User: The target is NapF, a bacterial ferredoxin-type protein. Its site spans loops and helices, mixing acidic and nonpolar residues.

Target: MSNINQSRRRLFSRKKSSAIRPPWSNTDIEFTDICTRCDKCIQVCETQIIIRGDGGFPEISFADDECTFCKKCAQVCPEPIFIDTEQAPWELKAVVQESCLAYEGVWCQSCKDACDERAISFKLAIGQAPKPEINTDLCTGCGACAAPCPTNAIKLQSPNQ

Starting minibinder: PSKERKREYMKLAADAVVELIKYYRREGNYEKVRKIQEKYVKVIRKYFKPEEGRKIKYRLFNQ

Here is the predicted structure of the unmutated complex.
Amino acid sequence: MSNINQSRRRLFSRKKSSAIRPPWSNTDIEFTDICTRCDKCIQVCETQIIIRGDGGFPEISFADDECTFCKKCAQVCPEPIFIDTEQAPWELKAVVQESCLAYEGVWCQSCKDACDERAISFKLAIGQAPKPEINTDLCTGCGACAAPCPTNAIKLQSPNQ
Amino acid sequence: PSKERKREYMKLAADAVVELIKYYRREGNYEKVRKIQEKYVKVIRKYFKPEEGRKIKYRLFNQ
């Protein structure tokens, strides 16, 4: 009884973190237990998308720019946080949210225009604005499509959330 | 992608956003207009030179 209740309380407290960690972060470890908050990954990020998040720990924001997969964050980190950069950087995929203008009948394709992987297509629908569809096999999770979206309708998520 | 490519698609996005602001103003949805304007001021500052950015900002706020 008491162990179950303690596990629930700890689970709920830890469940509040939804931070996206830099690419190639080992998801099998607890990031906040190993990271020393040295800021080296933040300083080296070419596009400045690694920011100080909750507790001062690095996290990714796609509000203004994309990940270029340059590997610099993984290379600069002195701690055993990052996996081999020859492996996939993460499992993040772009997901279109309900705030997308297409769901309100307004035509917009800014996300498609930004996608170098051609992972975003628009399906024609009779009597409706075309709706974006994301090919998760082509999507790298780079986040380029998020900044140009006028309603912030693009979120980067792992399928295991 | 190069800075030039990013500028290119952000310019296209800004043109589309001006039309969206017109749409939401006609609908009376001024909350969405304000949110879109606030976001795109930041985008313009990041991706455009000051002179071009001022012209785009004028278009966003004078609909």

How are the variants judged?

Advisor: All structures and binding outcomes here are computed predictions, not measurements. Each variant makes replacements in the reference, the best binder so far, and is compared with it.

User: What does leucine 12 to tyrosine do?

Advisor: It is predicted to be harmful. Leu12, in the binder's first helix, only grazes the target's Asp113. The variant has no reliable placement on NapF, so the cause is unclear.

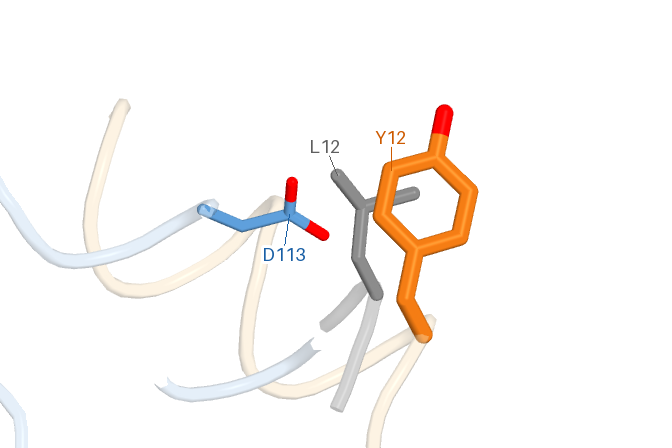
Leucine 12 to tyrosine beside target Asp113, with the old side chain gray, the new one orange and the target blue. In every panel, a dashed line is a polar contact in that particular model; the text counts only contacts that most of the models share.

User: And arginine 5 to tryptophan?

Advisor: This is predicted to diminish binding. From the first helix, Arg5 forms a salt bridge with target Asp116 and hydrogen-bonds to the backbone of Asp113. Tryptophan's contacts are uncertain, but it lacks the charge that probably suits this acidic patch.

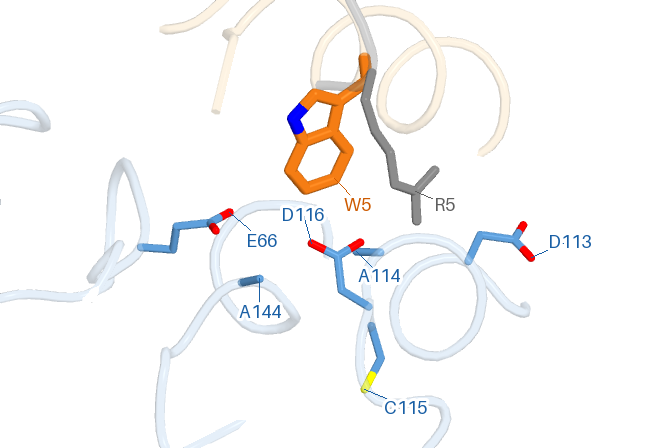
Arginine 5 to tryptophan, with target Glu66, Asp113 and Asp116.

User: What about lysine 39 to aspartate?

Advisor: The replacement is predicted to be harmful. Lys39, in the binder's second helix, hydrogen-bonds to target Asn152 and the backbones of Ala146, Ala147 and Cys149. No dependable complex emerges with aspartate, which is shorter and cannot donate hydrogen bonds to backbone carbonyls.

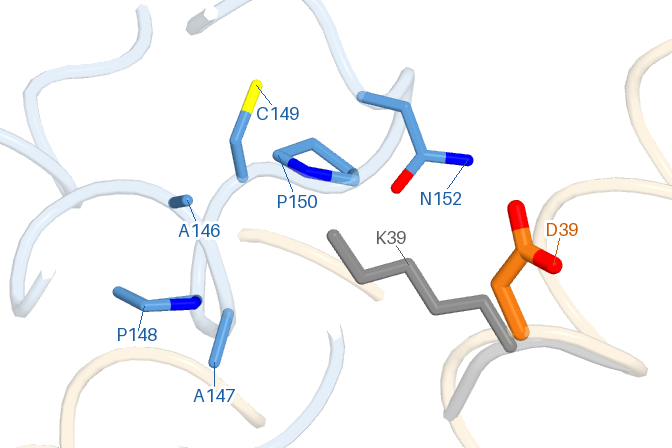
Lysine 39 to aspartate, overlaid on the reference pose near target Ala146, Ala147, Cys149 and Asn152.

User: Suppose arginine 5 to alanine comes with lysine 39 to isoleucine?

Advisor: Together they are predicted to diminish binding. Neither nonpolar side chain can supply the salt bridge or hydrogen bonds just described. The binder's position becomes uncertain, and each replacement's share is unknown.

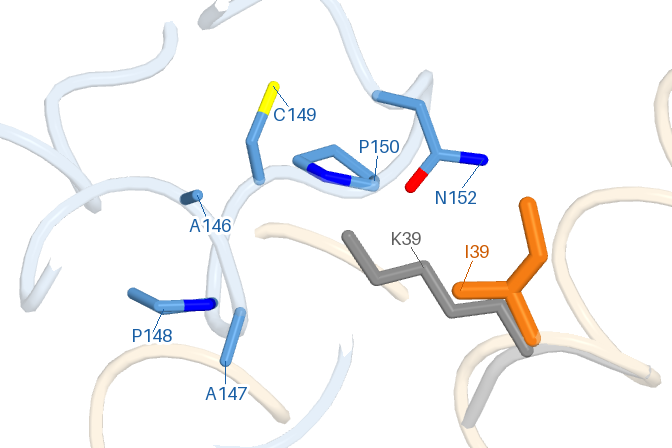
Lysine 39 to isoleucine, overlaid on the reference pose near target Ala147, Cys149 and Asn152.

User: How does tyrosine 23 to lysine fare?

Advisor: It is predicted to be harmful. Tyr23, on the first helix, rests against target Val106. Lysine's contacts are unresolved, but a flexible, charged chain probably covers valine less well than a ring does.

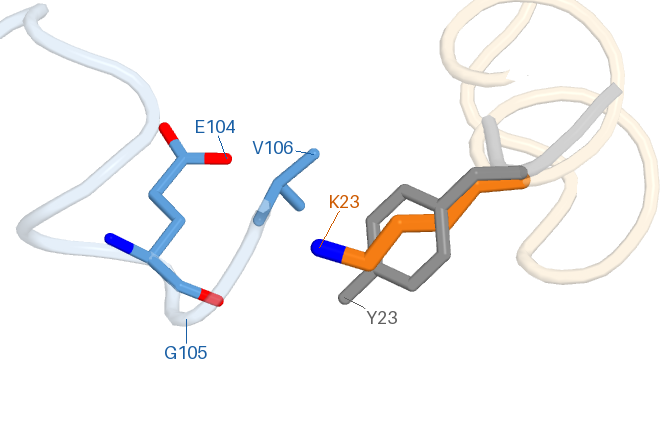
Tyrosine 23 to lysine, overlaid on the reference pose near target Glu104 and Val106.

User: And alanine 13 to leucine?

Advisor: Diminished binding is predicted. Ala13, on the first helix, lightly brushes target Ser110 and Pro148. Leucine may be too bulky for that gap, though no trustworthy pose is available to show it.

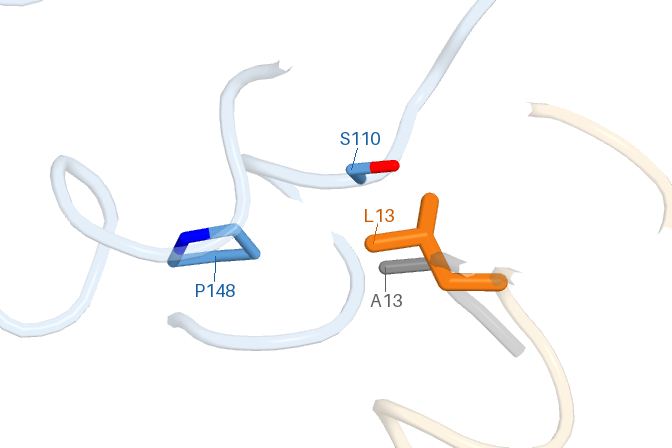
Alanine 13 to leucine, overlaid on the reference pose near target Ser110 and Pro148.

User: What about tyrosine 9 to phenylalanine with tyrosine 24 to leucine?

Advisor: The pair is predicted to be harmful. On the first helix, Tyr9 lies against target Asp113 and Ala114, while Tyr24 touches target Leu101 and hydrogen-bonds to Glu104. Leucine cannot make that bond, which may matter, but the new contacts are uncertain and neither replacement is isolated.

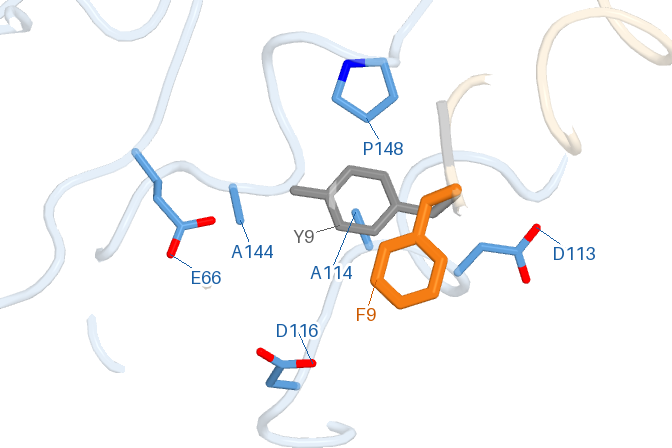
Tyrosine 9 to phenylalanine, overlaid on the reference pose near target Glu66, Asp113 and Ala114.

User: And tyrosine 9 to valine with valine 43 to isoleucine?

Advisor: This is predicted to be harmless, with no real gain, so the starting design remains the reference. Val9 keeps the contacts with target Asp113 and Ala114 and adds Pro148, suggesting that a ring is dispensable here. On the second helix, Ile43 skims target Ala147 just as valine does.

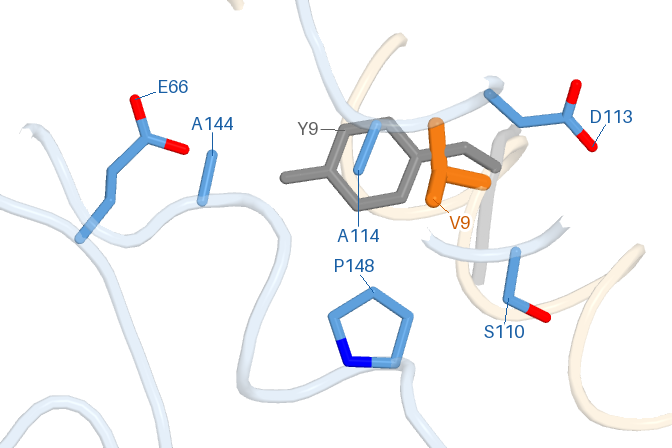
Tyrosine 9 to valine, with target Asp113, Ala114 and Pro148.

User: What does isoleucine 36 to leucine do?

Advisor: It is predicted to boost binding, and this variant becomes the reference. Both side chains reach from the second helix to target Pro150. Elsewhere, binder Tyr9 gains a hydrogen bond to target Glu66, while binder Val17 eases off Pro150. Leucine's different branching may let the binder settle differently.

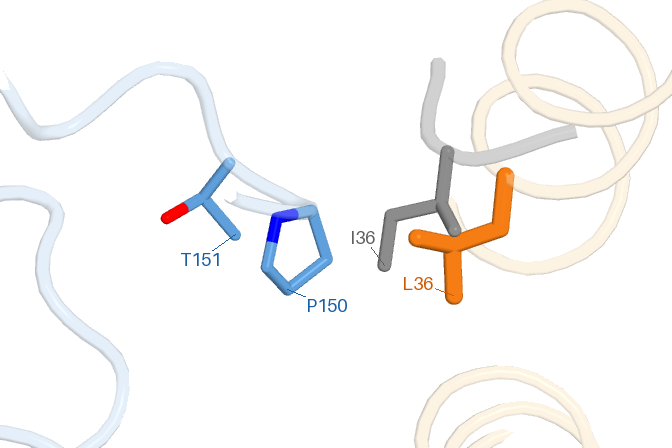
Isoleucine 36 to leucine, with target Pro150 and Thr151.

User: How about tyrosine 9 to phenylalanine with tyrosine 30 to leucine?

Advisor: They are predicted to be very harmful, leaving no convincing pose. Phenylalanine lacks the hydroxyl that now bonds to target Glu66. Tyr30, on the second helix, has no lasting target contact but might support the binder's fold, so either replacement could be responsible.

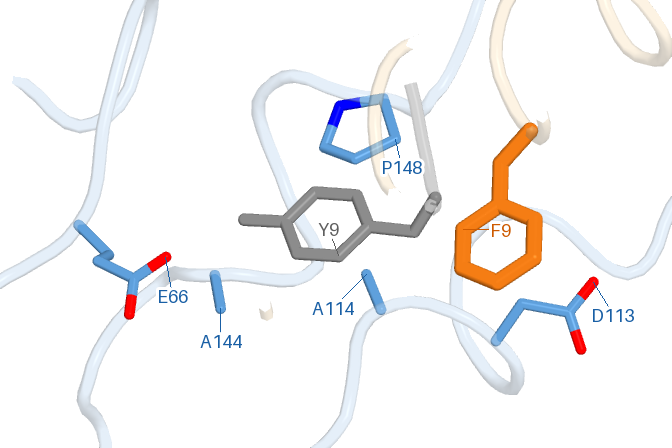
Tyrosine 9 to phenylalanine, with target Glu66, Asp113 and Ala114.

User: And leucine 20 to methionine with leucine 36 to methionine?

Advisor: This pair is predicted to diminish binding sharply. Both binder leucines meet target Pro150, and Leu20, on the first helix, also meets target Leu101. The methionines cannot be placed reliably; their greater flexibility may suit this nonpolar patch poorly.

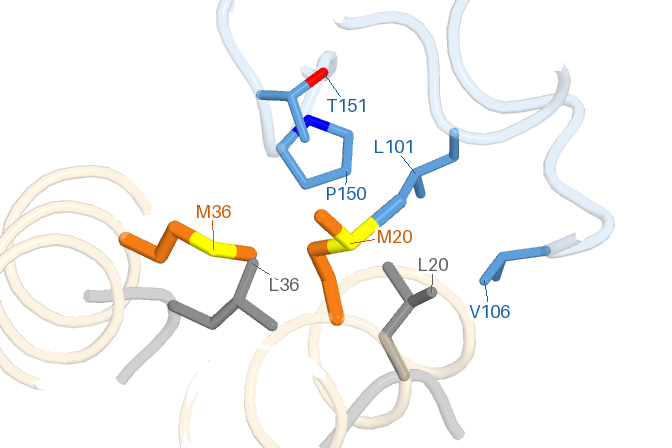
Leucines 20 and 36 to methionine, with target Leu101, Val106 and Pro150.

User: What about lysine 49 to aspartate?

Advisor: The charge reversal is predicted to be harmless, and the reference stays as it is. Neither side chain makes sustained contact with NapF from this binder loop.

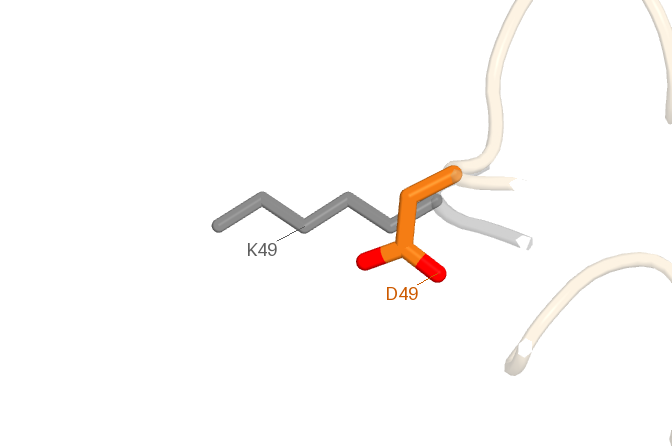
Lysine 49 to aspartate, with no target residue close enough to draw.

User: And lysine 32 to arginine?

Advisor: It is predicted to boost binding greatly and joins Leu36 in the reference. Both side chains form a salt bridge from the second helix to target Glu104. Arginine's broad guanidinium group may pair better with the carboxylate, but the contacts alone do not explain so large a gain.

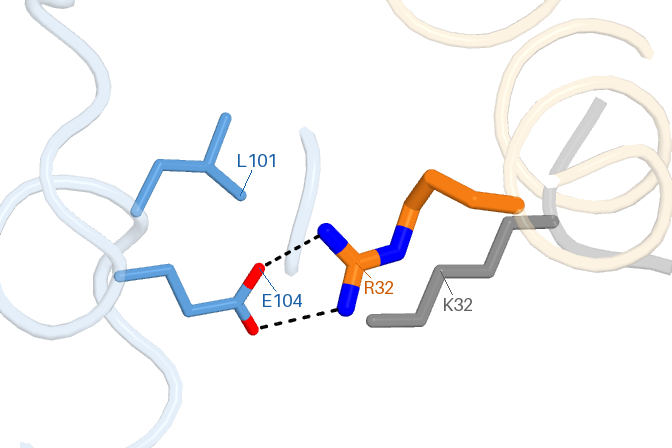
Lysine 32 to arginine, with target Leu101 and Glu104.

User: How does tyrosine 9 to histidine fare alongside valine 17 to isoleucine?

Advisor: The combination is predicted to be very harmful, and its bound arrangement is unclear. Histidine may fall short of target Glu66, which tyrosine reaches. Isoleucine adds bulk where the first helix's Val17 just brushes target Pro150. Their effects cannot be separated.

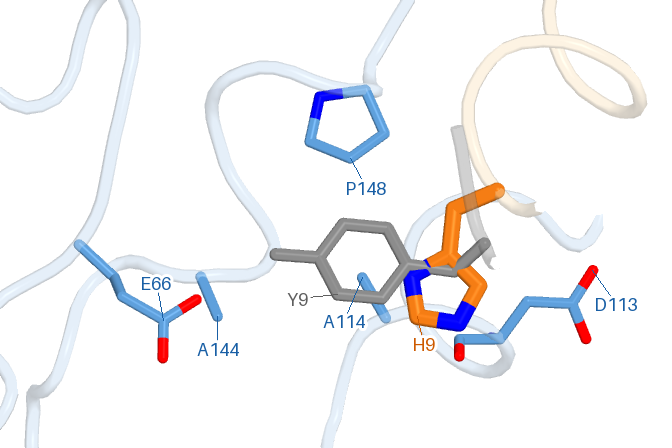
Tyrosine 9 to histidine, with target Glu66, Asp113 and Ala114.

User: What does tyrosine 40 to serine do?

Advisor: Greatly diminished binding is predicted. Tyr40 hydrogen-bonds from the second helix to the backbone of target Pro148. Serine's contacts are unresolved, but its hydroxyl probably cannot reach as far, and losing the ring may leave a gap.

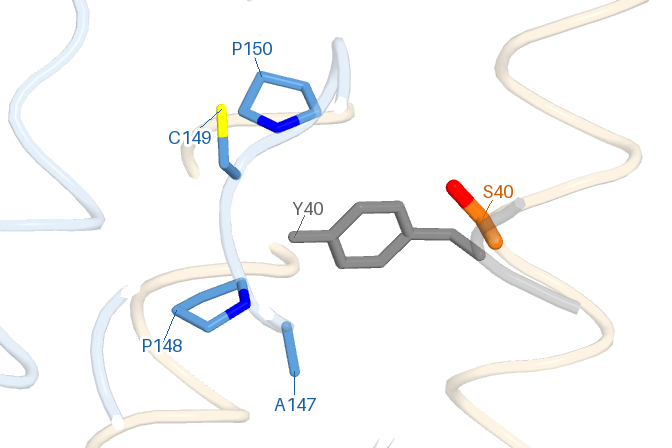
Tyrosine 40 to serine, overlaid on the reference pose near target Pro148 and Pro150.

User: And tyrosine 47 to glutamine?

Advisor: It is predicted to be very harmful. Tyr47, on the second helix, hydrogen-bonds to the target backbone at Asp64, whereas glutamine bonds at Ala63. Binder Lys6, Met10 and Lys46 lose their packing against target Glu66, Ala147 and Asp65, respectively, suggesting that tyrosine helps seat this whole region.

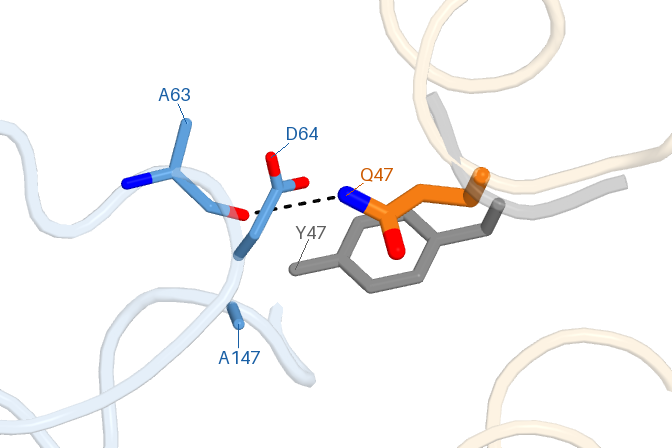
Tyrosine 47 to glutamine, with the old binder overlaid on the new pose near target Ala63, Asp64 and Ala147.

User: What about isoleucine 44 to tyrosine with lysine 49 to aspartate?

Advisor: The pair is predicted to be helpful, and both enter the reference. Ile44, on the second helix, has no persistent target contact, but tyrosine lies against target Pro148 and bonds to its backbone, while binder Tyr40 loses that bond. Binder Tyr9 and Val43 gain packing against target Pro148 and Ala147, respectively. Binder Lys46 trades packing against target Asp64 and Asp65 for a salt bridge to Asp64. Since Asp49 stays clear of NapF and changes little alone in an earlier reference, Tyr44 probably supplies the gain.

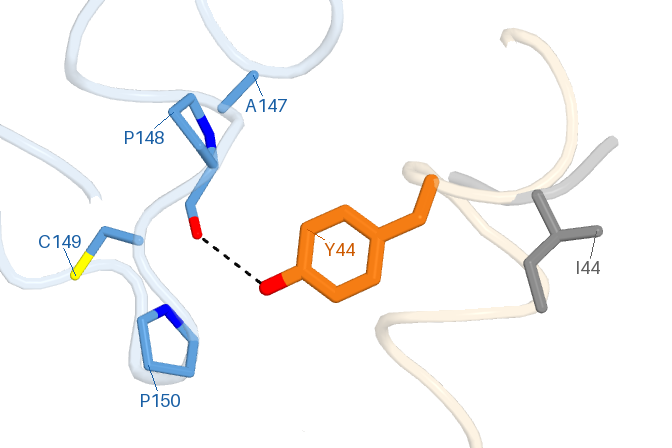
Isoleucine 44 to tyrosine, with target Ala147, Pro148 and Pro150.

User: Which design is best overall?

Advisor: The reference carrying Arg32, Leu36, Tyr44 and Asp49, which is predicted to bind far better than the start, with a confidently modelled interface.

Its sequence: PSKERKREYMKLAADAVVELIKYYRREGNYERVRKLQEKYVKVYRKYFDPEEGRKIKYRLFNQ

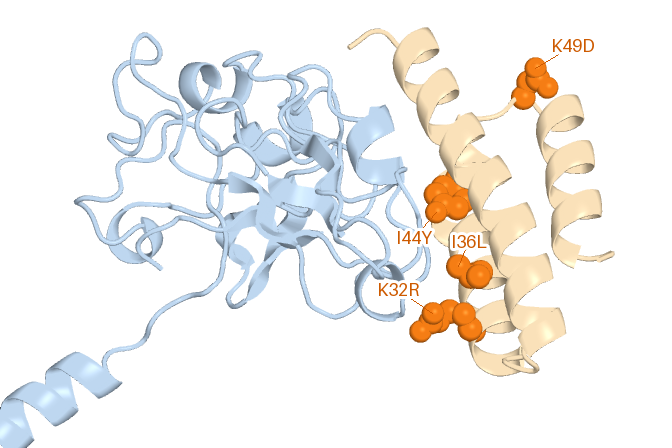
The final complex, with the target pale blue, the binder pale orange and side chains that differ from the start as orange spheres.

User: What does this target want from a binder?

Advisor: The predictions favor positive side chains facing the site's acids, notably Arg5 at target Asp116 and Arg32 at target Glu104. They also favor long hydrogen-bond donors that reach the target backbone: Lys39, Tyr44 and Tyr47. Around target Leu101, Val106 and Pro150, they favor leucines at binder positions 20 and 36 and a ring at 23.

Binder Tyr40 is worth keeping, as are Tyr9 and Tyr24, although evidence for those two and Leu20 comes only from paired replacements, and valine is tolerated at 9 in one variant. The predictions argue against extra bulk at 12 or 13, losing the positive charge at 5 or 39, paired methionines at 20 and 36, and smaller polar side chains at 40 or 47.